Mutating a nanobody against a Paenibacillus DUF2653 protein

The target was a DUF2653 domain-containing protein from Paenibacillus, possibly just one domain of it. The site lay mostly on strands and loops, where many acidic side chains mixed with a few hydrophobic ones.

Target sequence: MRLNEQDIINAICLHTAERKGIQPTQVEVSLEYDDDLGFSAEVTAEGRSQILIAANMLEAIERYLFQHQGVRVFRDQIHLRLEDEIVADISR

Starting nanobody: EVQLVESGGRLVRTGGSLRLSCAASGFTFSDYNMGWFRQAPGKEREVVAAISKIFGRRYHADFVKGRFTISRDNAKNTVYLQMNSLKPEDTAVYYCAAGRRSLIYNPGRGVDYWGQGTQVTVSS

Predicted structure:
Amino acid sequence: MRLNEQDIINAICLHTAERKGIQPTQVEVSLEYDDDLGFSAEVTAEGRSQILIAANMLEAIERYLFQHQGVRVFRDQIHLRLEDEIVADISR
Amino acid sequence: EVQLVESGGRLVRTGGSLRLSCAASGFTFSDYNMGWFRQAPGKEREVVAAISKIFGRRYHADFVKGRFTISRDNAKNTVYLQMNSLKPEDTAVYYCAAGRRSLIYNPGRGVDYWGQGTQVTVSS
């Protein structure tokens, strides 16, 4: 199973919106890969910005898969990849 | 009116160094991710380096890592690319890019604005 960039953005938007009690459309997410952290997401909501490190991204993806796909996975099954976009591969 | 104006491209010898600059105007510079892309003849445009808007996180493509360094100066609305240990395969037109989304993807998905480009030529 593979989540594309938009799937991952959606997962983070939904996760952030639930934690803050706001609408997902109020959350801006930019997936990043940088020299120091590797995978991360820059998230802006309520006029404030934060970095979600890879562990936070995996948490959002895990929750998304369960709540919206009915799929239970452990975080160590979720592998972020930098290809022509950032994707998440789910191993068995 | 948004403008991105690159400068510094020229002919250099293998092993040489160049510094590219891109002066930006017409938008709030600190609200935009900035990046450098390049395109050689017959090839697709590819990301060289990017620097994020919020925290200044830097990304360098593997083929330039250790040789090129992106930086930005928000006070001067300028992004830079320091290019060291240049190789003939670095020969390309280098484009400044600005976008609200991530600029780490080929051939520039997420770019809102492009510069005109500056030619870098590396001779043997």
């Amino acid at each position: 199973m593979r989540l594309n960039e938009q799937d991952i953005i959606n997962a983070i938007c939904l996760h952030t919106a639930e934690r803050k009690g706001i609408q997902p459309t109020q959350v801006e997410v930019s997936l990043e890969y940088d020299d120091d952290l590797g995978f991360s997401a820059e998230v802006t909501a309520e006029g404030r910005s934060q970095i979600l490190i890879a562990a936070n991204m995996l948490e959002a993806i895990e929750r998304y898969l369960f709540q919206h796909q009915g799929v239970r996975v452990f975080r160590d099954q979720i592998h972020l990849r930098l290809e022509d976009e950032i994707v998440a591969d789910i191993s068995r | 009116e948004v403008q991105l104006v690159e400068s510094g491209g020229r002919l250099v010898r293998t092993g040489g160094s160049l510094r590219l600059s891109c002066a930006a105007s017409g938008f709030t510079f600190s609200d935009y991710n900035m990046g450098w892309f390049r395109q050689a003849p017959g090839k697709e445009r590819e990301v060289v380096a990017a620097i994020s808007k919020i925290f200044g996180r830097r990304y360098h493509a593997d083929f330039v890592k250790g040789r090129f360094t992106i930086s930005r100066d928000n006070a001067k609305n300028t992004v830079y690319l320091q290019m060291n240990s240049l190789k003939p395969e670095d020969t390309a037109v280098y484009y400044c890019a600005a976008g609200r989304r991530s600029l780490i993807y080929n051939p520039g998905r997420g770019v809102d604005y492009w510069g005109q480009g500056t030619q870098v030529t590396v001779s043997s």

All structures and outcomes here were predicted by computation, not measured. Residues are numbered sequentially along each chain, without an antibody numbering scheme.

The starting nanobody, which served as the first lead, relied mainly on two loops. CDR2 lay against the target's Tyr33 to Leu37 stretch and reached Glu42 and Ile51, while CDR3 met the target's Glu5, Ser30 to Tyr33, and Asp84 to Ile86.

1. Serine in place of Arg58, in CDR2, was predicted to be neutral. Both residues made a backbone-to-backbone hydrogen bond with the target's Asp35, a contact that needs no particular side chain. The starting design remained the current lead.

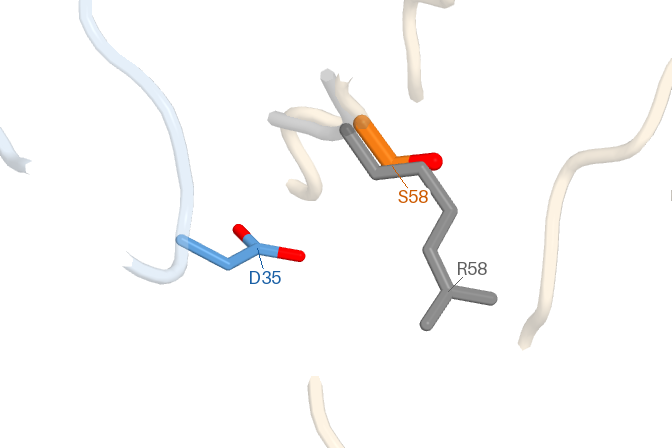
Serine in place of Arg58 near target Asp35, with the old side chain gray, the new one orange and target residues blue. Throughout, dashed lines are the polar contacts of just the one model drawn; only those that persist from model to model count as bonds in the text.

2. Arginine in place of Ser52, also in CDR2, ranked higher. Serine had hydrogen bonded to the target's Glu42, whereas the longer, positive arginine lay against Glu32 and formed salt bridges with Glu32 and Asp34. The binder's Arg57 also gained a bridge to target Asp36. This charge pairing probably outweighed some packing lost by the binder's Ile54 and Phe55. The design became the current lead, and Arg52 was carried forward.

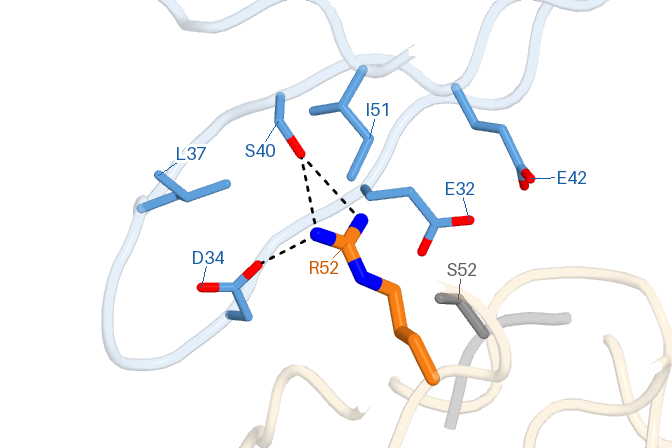
Arginine in place of Ser52, with target Glu32, Asp34 and Glu42.

3. Serine in place of Arg58, now made alongside Arg52, ranked lower than the current lead. The backbone bond to target Asp35 again survived, and CDR3 even added contacts, so the contacts did not explain the drop. A mutation tolerated in one background was not tolerated in another.

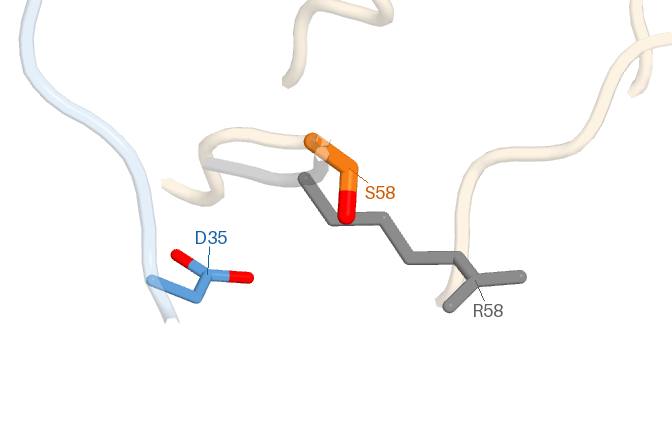
Serine in place of Arg58, beside target Asp35.

4. Serine in place of Arg52, with lysine in place of Arg109 in CDR3, was expected to hurt. Lysine kept the salt bridge to target Glu5 and added one to Glu85, but position 52 traded its bridges to Glu32 and Asp34 for a hydrogen bond to Glu42. Undoing design 2 was the likelier cause, though lysine was not tested alone.

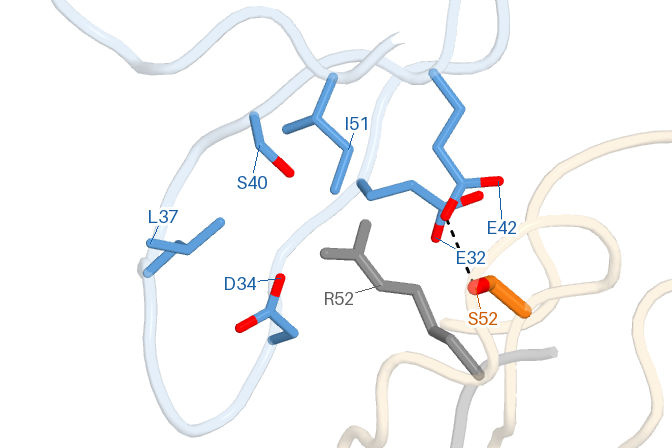
Serine in place of Arg52, with target Glu32, Asp34 and Glu42.

5. Pairing serine in place of Arg52 with arginine in place of Tyr105, in CDR3, was predicted to be deleterious. Tyrosine had rested on the target's Leu82, Asp84 and Glu85. Arginine stayed against the acidic pair and bonded to the Asp84 backbone, but left Leu82. Salt bridges from binder positions 52, 57 and 109 also disappeared, and either mutation could have contributed.

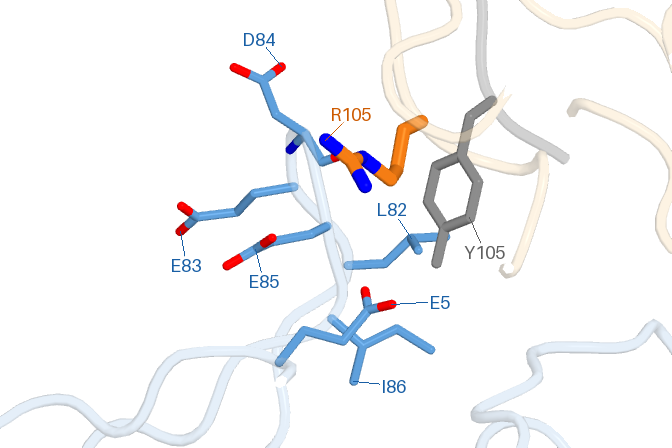
Arginine in place of Tyr105, with target Leu82, Asp84 and Glu85.

6. A design with arginine in place of Asn106 and lysine in place of Arg109, both in CDR3, ranked lower. Asparagine had no lasting contact, and its replacement only grazed the target's Asp84. Lysine this time failed to hold the bridge to target Glu5, so the loop seemed to surrender a useful contact for little return.

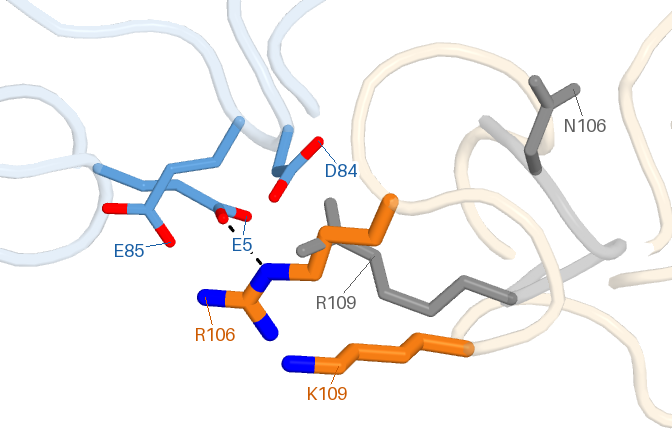
Arginine in place of Asn106 and lysine in place of Arg109, with target Glu5, Asp84 and Glu85.

7. On its own, arginine in place of Asn106 was also expected to hurt. It lay against the target's Asp84 and made a backbone hydrogen bond there, but formed no salt bridge. Meanwhile, the binder's Arg52 switched a bridge from target Asp34 to Glu42. That rearrangement may have cost more than the new contact offered.

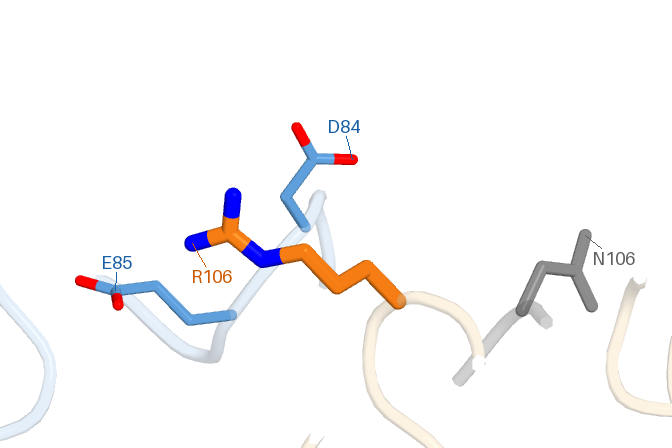
Arginine in place of Asn106, with target Asp84 and Glu85.

8. Aspartate in place of Ser102, in CDR3, ranked far lower. The serine hydroxyl had hydrogen bonded to the target's Glu32, and aspartate pressed a negative charge against that same acidic residue. Repulsion was a likely cause, and CDR2 also lost its salt bridges to target Asp34 and Asp36.

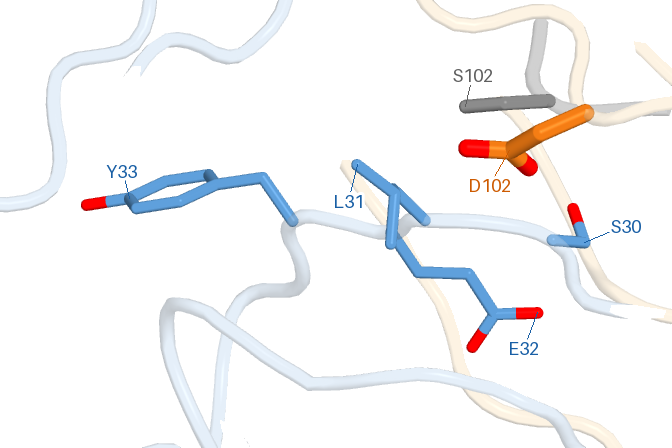
Aspartate in place of Ser102, with target Ser30 through Tyr33.

9. Together, serine in place of Arg58 and arginine in place of Asn106 were predicted to be strongly deleterious. The nanobody could not be placed reliably on the target, leaving no contacts to interpret. Each mutation had already ranked lower alone in this background, and their costs may have compounded.

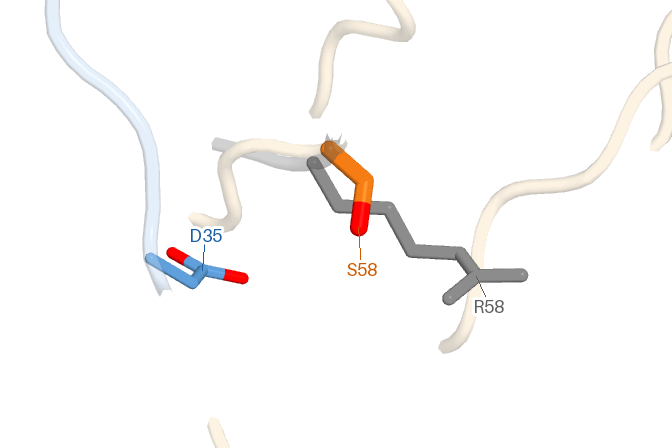
Serine in place of Arg58, shown with target Asp35.

10. Phenylalanine in place of Ser102 was expected to hurt considerably. The ring touched the target's Glu32, Tyr33 and Ile86, but could not replace serine's hydrogen bond to Glu32. Covering a carboxylate without giving it a polar partner is usually costly, which may explain why the extra packing did not pay.

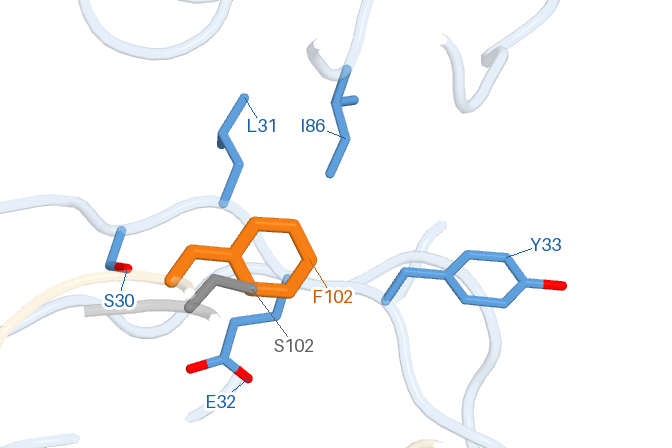
Phenylalanine in place of Ser102, with target Glu32, Tyr33 and Ile86.

11. With leucine in place of Tyr105, the design ranked lower. The smaller side chain sat against the target's Glu85 and Ile86, giving up Leu82 and Asp84, and the binder's Arg109 lost its bridge to target Glu5. A broad aromatic ring appeared to span this patch better.

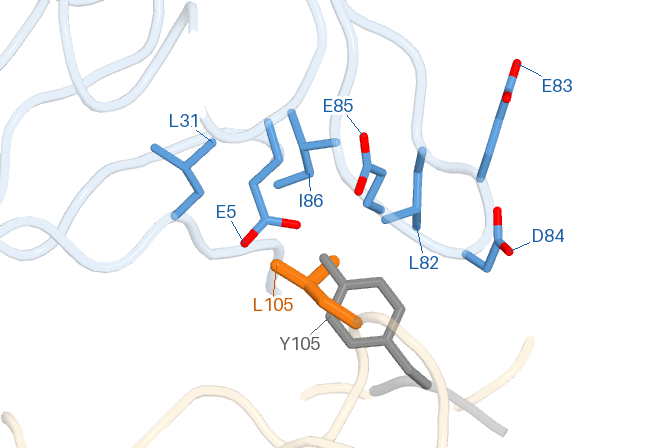
Leucine in place of Tyr105, with target Glu5 and Leu82 through Ile86.

12. Tyrosine in place of Ser102, combined with serine in place of Arg109, ranked far lower. No trustworthy arrangement of the complex emerged. The original residues had bonded to the target's Glu32 and Glu5, respectively, so CDR3 may have lost both footholds at once.

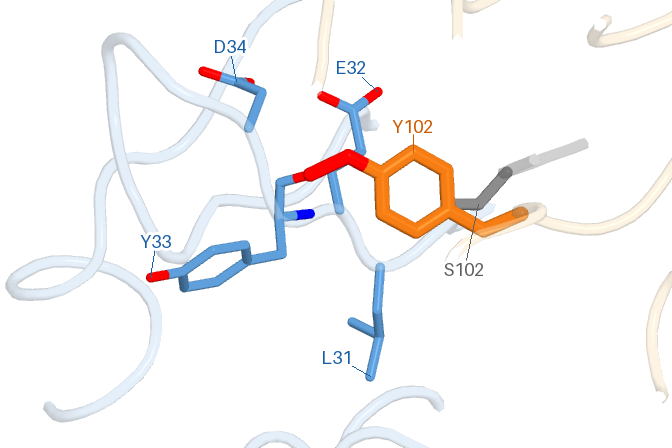
Tyrosine in place of Ser102, with target Leu31 through Asp34.

13. Serine in place of Arg52, plus valine in place of Ile104 in CDR3, was predicted to be neutral, leaving the current lead unchanged. Position 52 again exchanged its salt bridges for a hydrogen bond to target Glu42. Isoleucine had packed against the target's Tyr33, while the shorter valine only brushed Tyr33 and Leu82. New contacts from the binder's Lys53 and Ile54 may have compensated, but valine's own effect was not isolated.

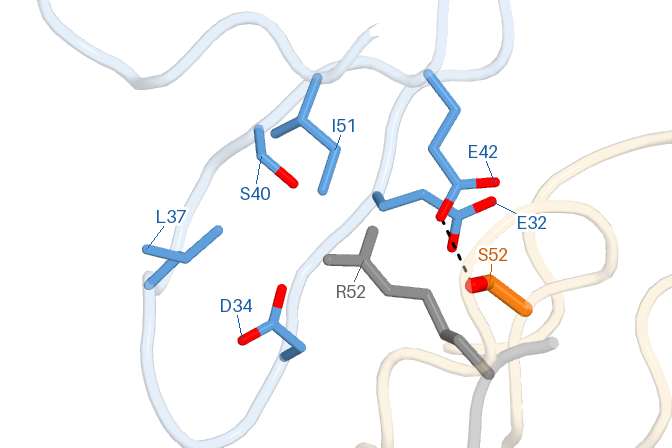
Serine in place of Arg52, among target Glu32, Asp34 and Glu42.

14. Valine in place of Arg109 was expected to hurt. Short and uncharged, valine lost the salt bridge to Glu5, on a target helix, and found no stable contact of its own. The binder's Tyr105 picked up a hydrogen bond to that glutamate, apparently an incomplete substitute.

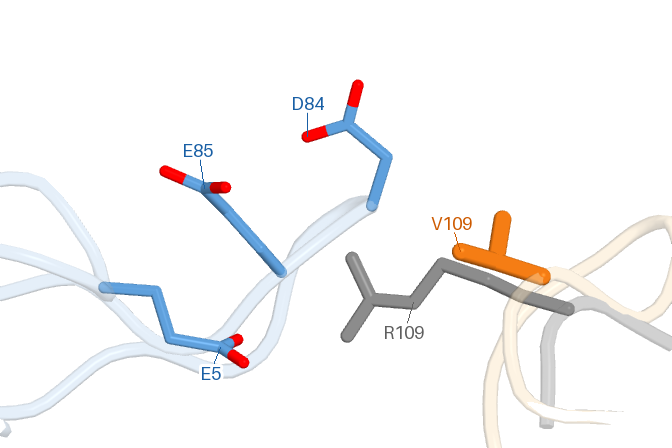
Valine in place of Arg109, with target Glu5, Asp84 and Glu85.

15. Tryptophan in place of both Arg57 in CDR2 and Tyr105 in CDR3 ranked about level with the current lead and was not kept. Trp57 lost the bridge to target Asp36 but lay against Asp34, Leu37 and Ile51. Trp105 preserved tyrosine's packing and extended it to target Ile86. Either both rings were tolerated or their effects cancelled.

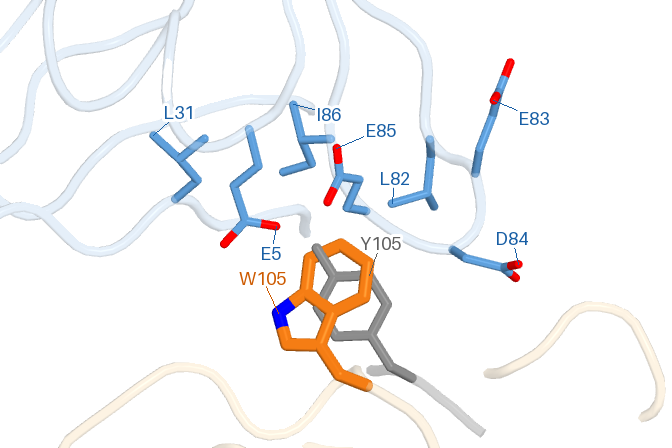
Tryptophan in place of Tyr105, with target Leu82 through Ile86.

16. Valine in place of Phe55 in CDR2, along with arginine in place of Ser102, was predicted to be deleterious. Valine no longer reached the target's Ile51. Arginine gave up serine's hydrogen bond to target Glu32, but bridged to Glu5 and bonded to Ser30 and the Leu31 backbone. The drop was milder than with other replacements of Ser102, perhaps because a positive donor suited these acidic surroundings, though the two mutations could not be separated.

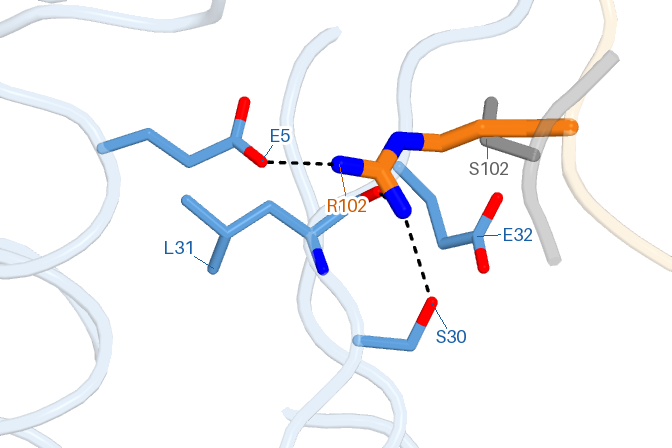
Arginine in place of Ser102, with target Glu5, Ser30, Leu31 and Glu32.

17. The design carrying phenylalanine in place of Ser102 and glutamate in place of Arg109 ranked far lower. Its position on the target was too uncertain to assign contacts. Phenylalanine had already been very costly alone, and glutamate put a negative charge where arginine had paired with target Glu5, plausibly adding repulsion.

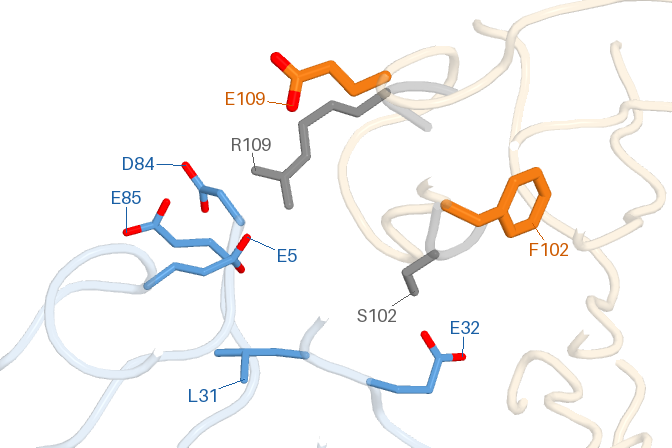
Phenylalanine in place of Ser102 and glutamate in place of Arg109, with target Glu5, Glu32 and Glu85.

18. Glycine in place of Arg58 ranked lower. The backbone kept its bond to target Asp35 and added one to Asp34. However, the binder's Arg52 lost its bridge to target Asp34, and Arg57 lost packing against target Asp34 and Leu37. Since serine also fell short in this background, the arginine side chain may have helped indirectly, through its charge or the shape of the loop.

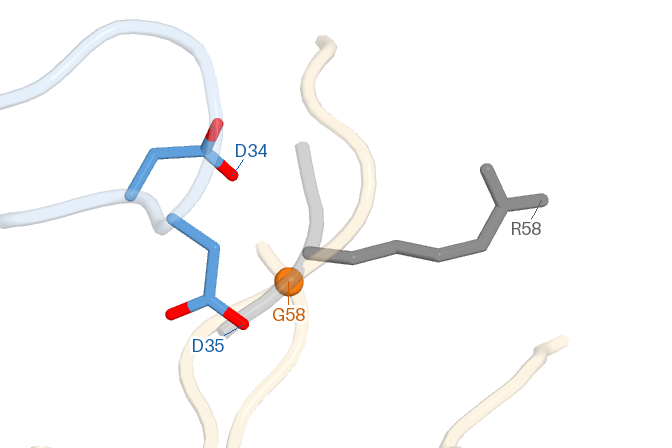
Glycine in place of Arg58, with target Asp34 and Asp35.

19. Threonine in place of Arg57 and phenylalanine in place of Tyr59, both in CDR2, were predicted to be beneficial, and the design became the current lead. Threonine gave up the bridge to target Asp36 but hydrogen bonded to Asp34 and still touched Asp36 and Leu37. Phenylalanine kept tyrosine's packing against target Tyr33 and Asp34. The binder's Arg58 gained a backbone hydrogen bond to target Asp36, and framework Lys65 bridged to target Asp35. The smaller side chains may have let the nanobody settle against this acidic loop, but neither mutation could be credited alone.

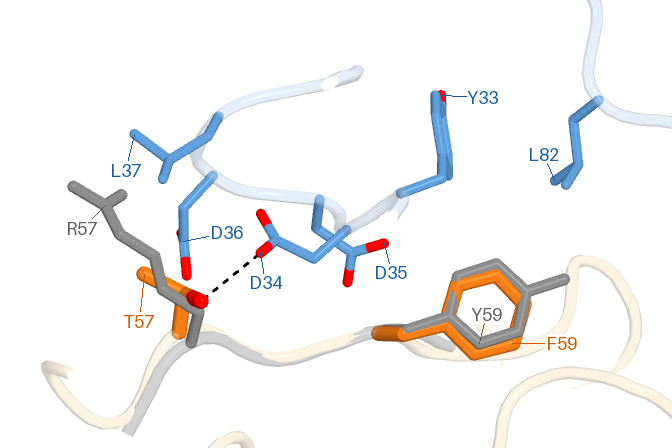
Threonine in place of Arg57 and phenylalanine in place of Tyr59, with target Tyr33 through Leu37.

Design 19, carrying Arg52, Thr57 and Phe59, was the best overall. It ranked far higher than the start, and its interface was predicted with moderate confidence.

Final nanobody: EVQLVESGGRLVRTGGSLRLSCAASGFTFSDYNMGWFRQAPGKEREVVAAIRKIFGTRFHADFVKGRFTISRDNAKNTVYLQMNSLKPEDTAVYYCAAGRRSLIYNPGRGVDYWGQGTQVTVSS

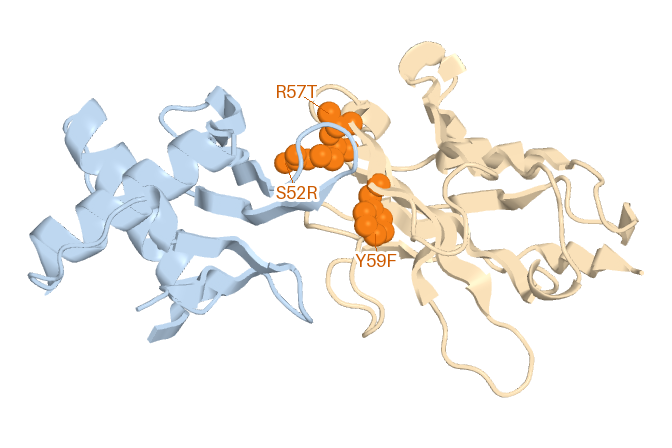
The final complex, with the target pale blue, the binder pale orange and side chains that differ from the start as orange spheres.

The predictions favored a binder that met this acidic surface with well-placed positive charges and hydrogen bond donors. In the final model, the binder's Arg52, Lys53, Lys65 and Arg109 paired with the target's Asp34, Glu42, Asp35 and Glu5, respectively, and single mutations supported both arginines. Binder position 102 preferred a small serine donating a hydrogen bond to target Glu32. The binder's Thr57, His60 and Arg58 backbone held the target's Asp34 to Asp36 stretch, with Thr57 and Phe59 favored as a pair.

Hydrophobic contacts completed the modelled interface: the binder's Ile54 and Phe55 on target Ile51, its Phe59 and Ile104 on target Tyr33, and an aromatic ring at 105 across target Leu82, Asp84 and Glu85. The predictions argued most strongly against an acidic or aromatic residue at binder position 102. They also disfavored leucine at 105, losing the charge at 109, and shrinking Arg58 once Arg52 was present. Arginine at 106 was disfavored too, so even on this acidic target, the value of a positive charge depended on where it sat.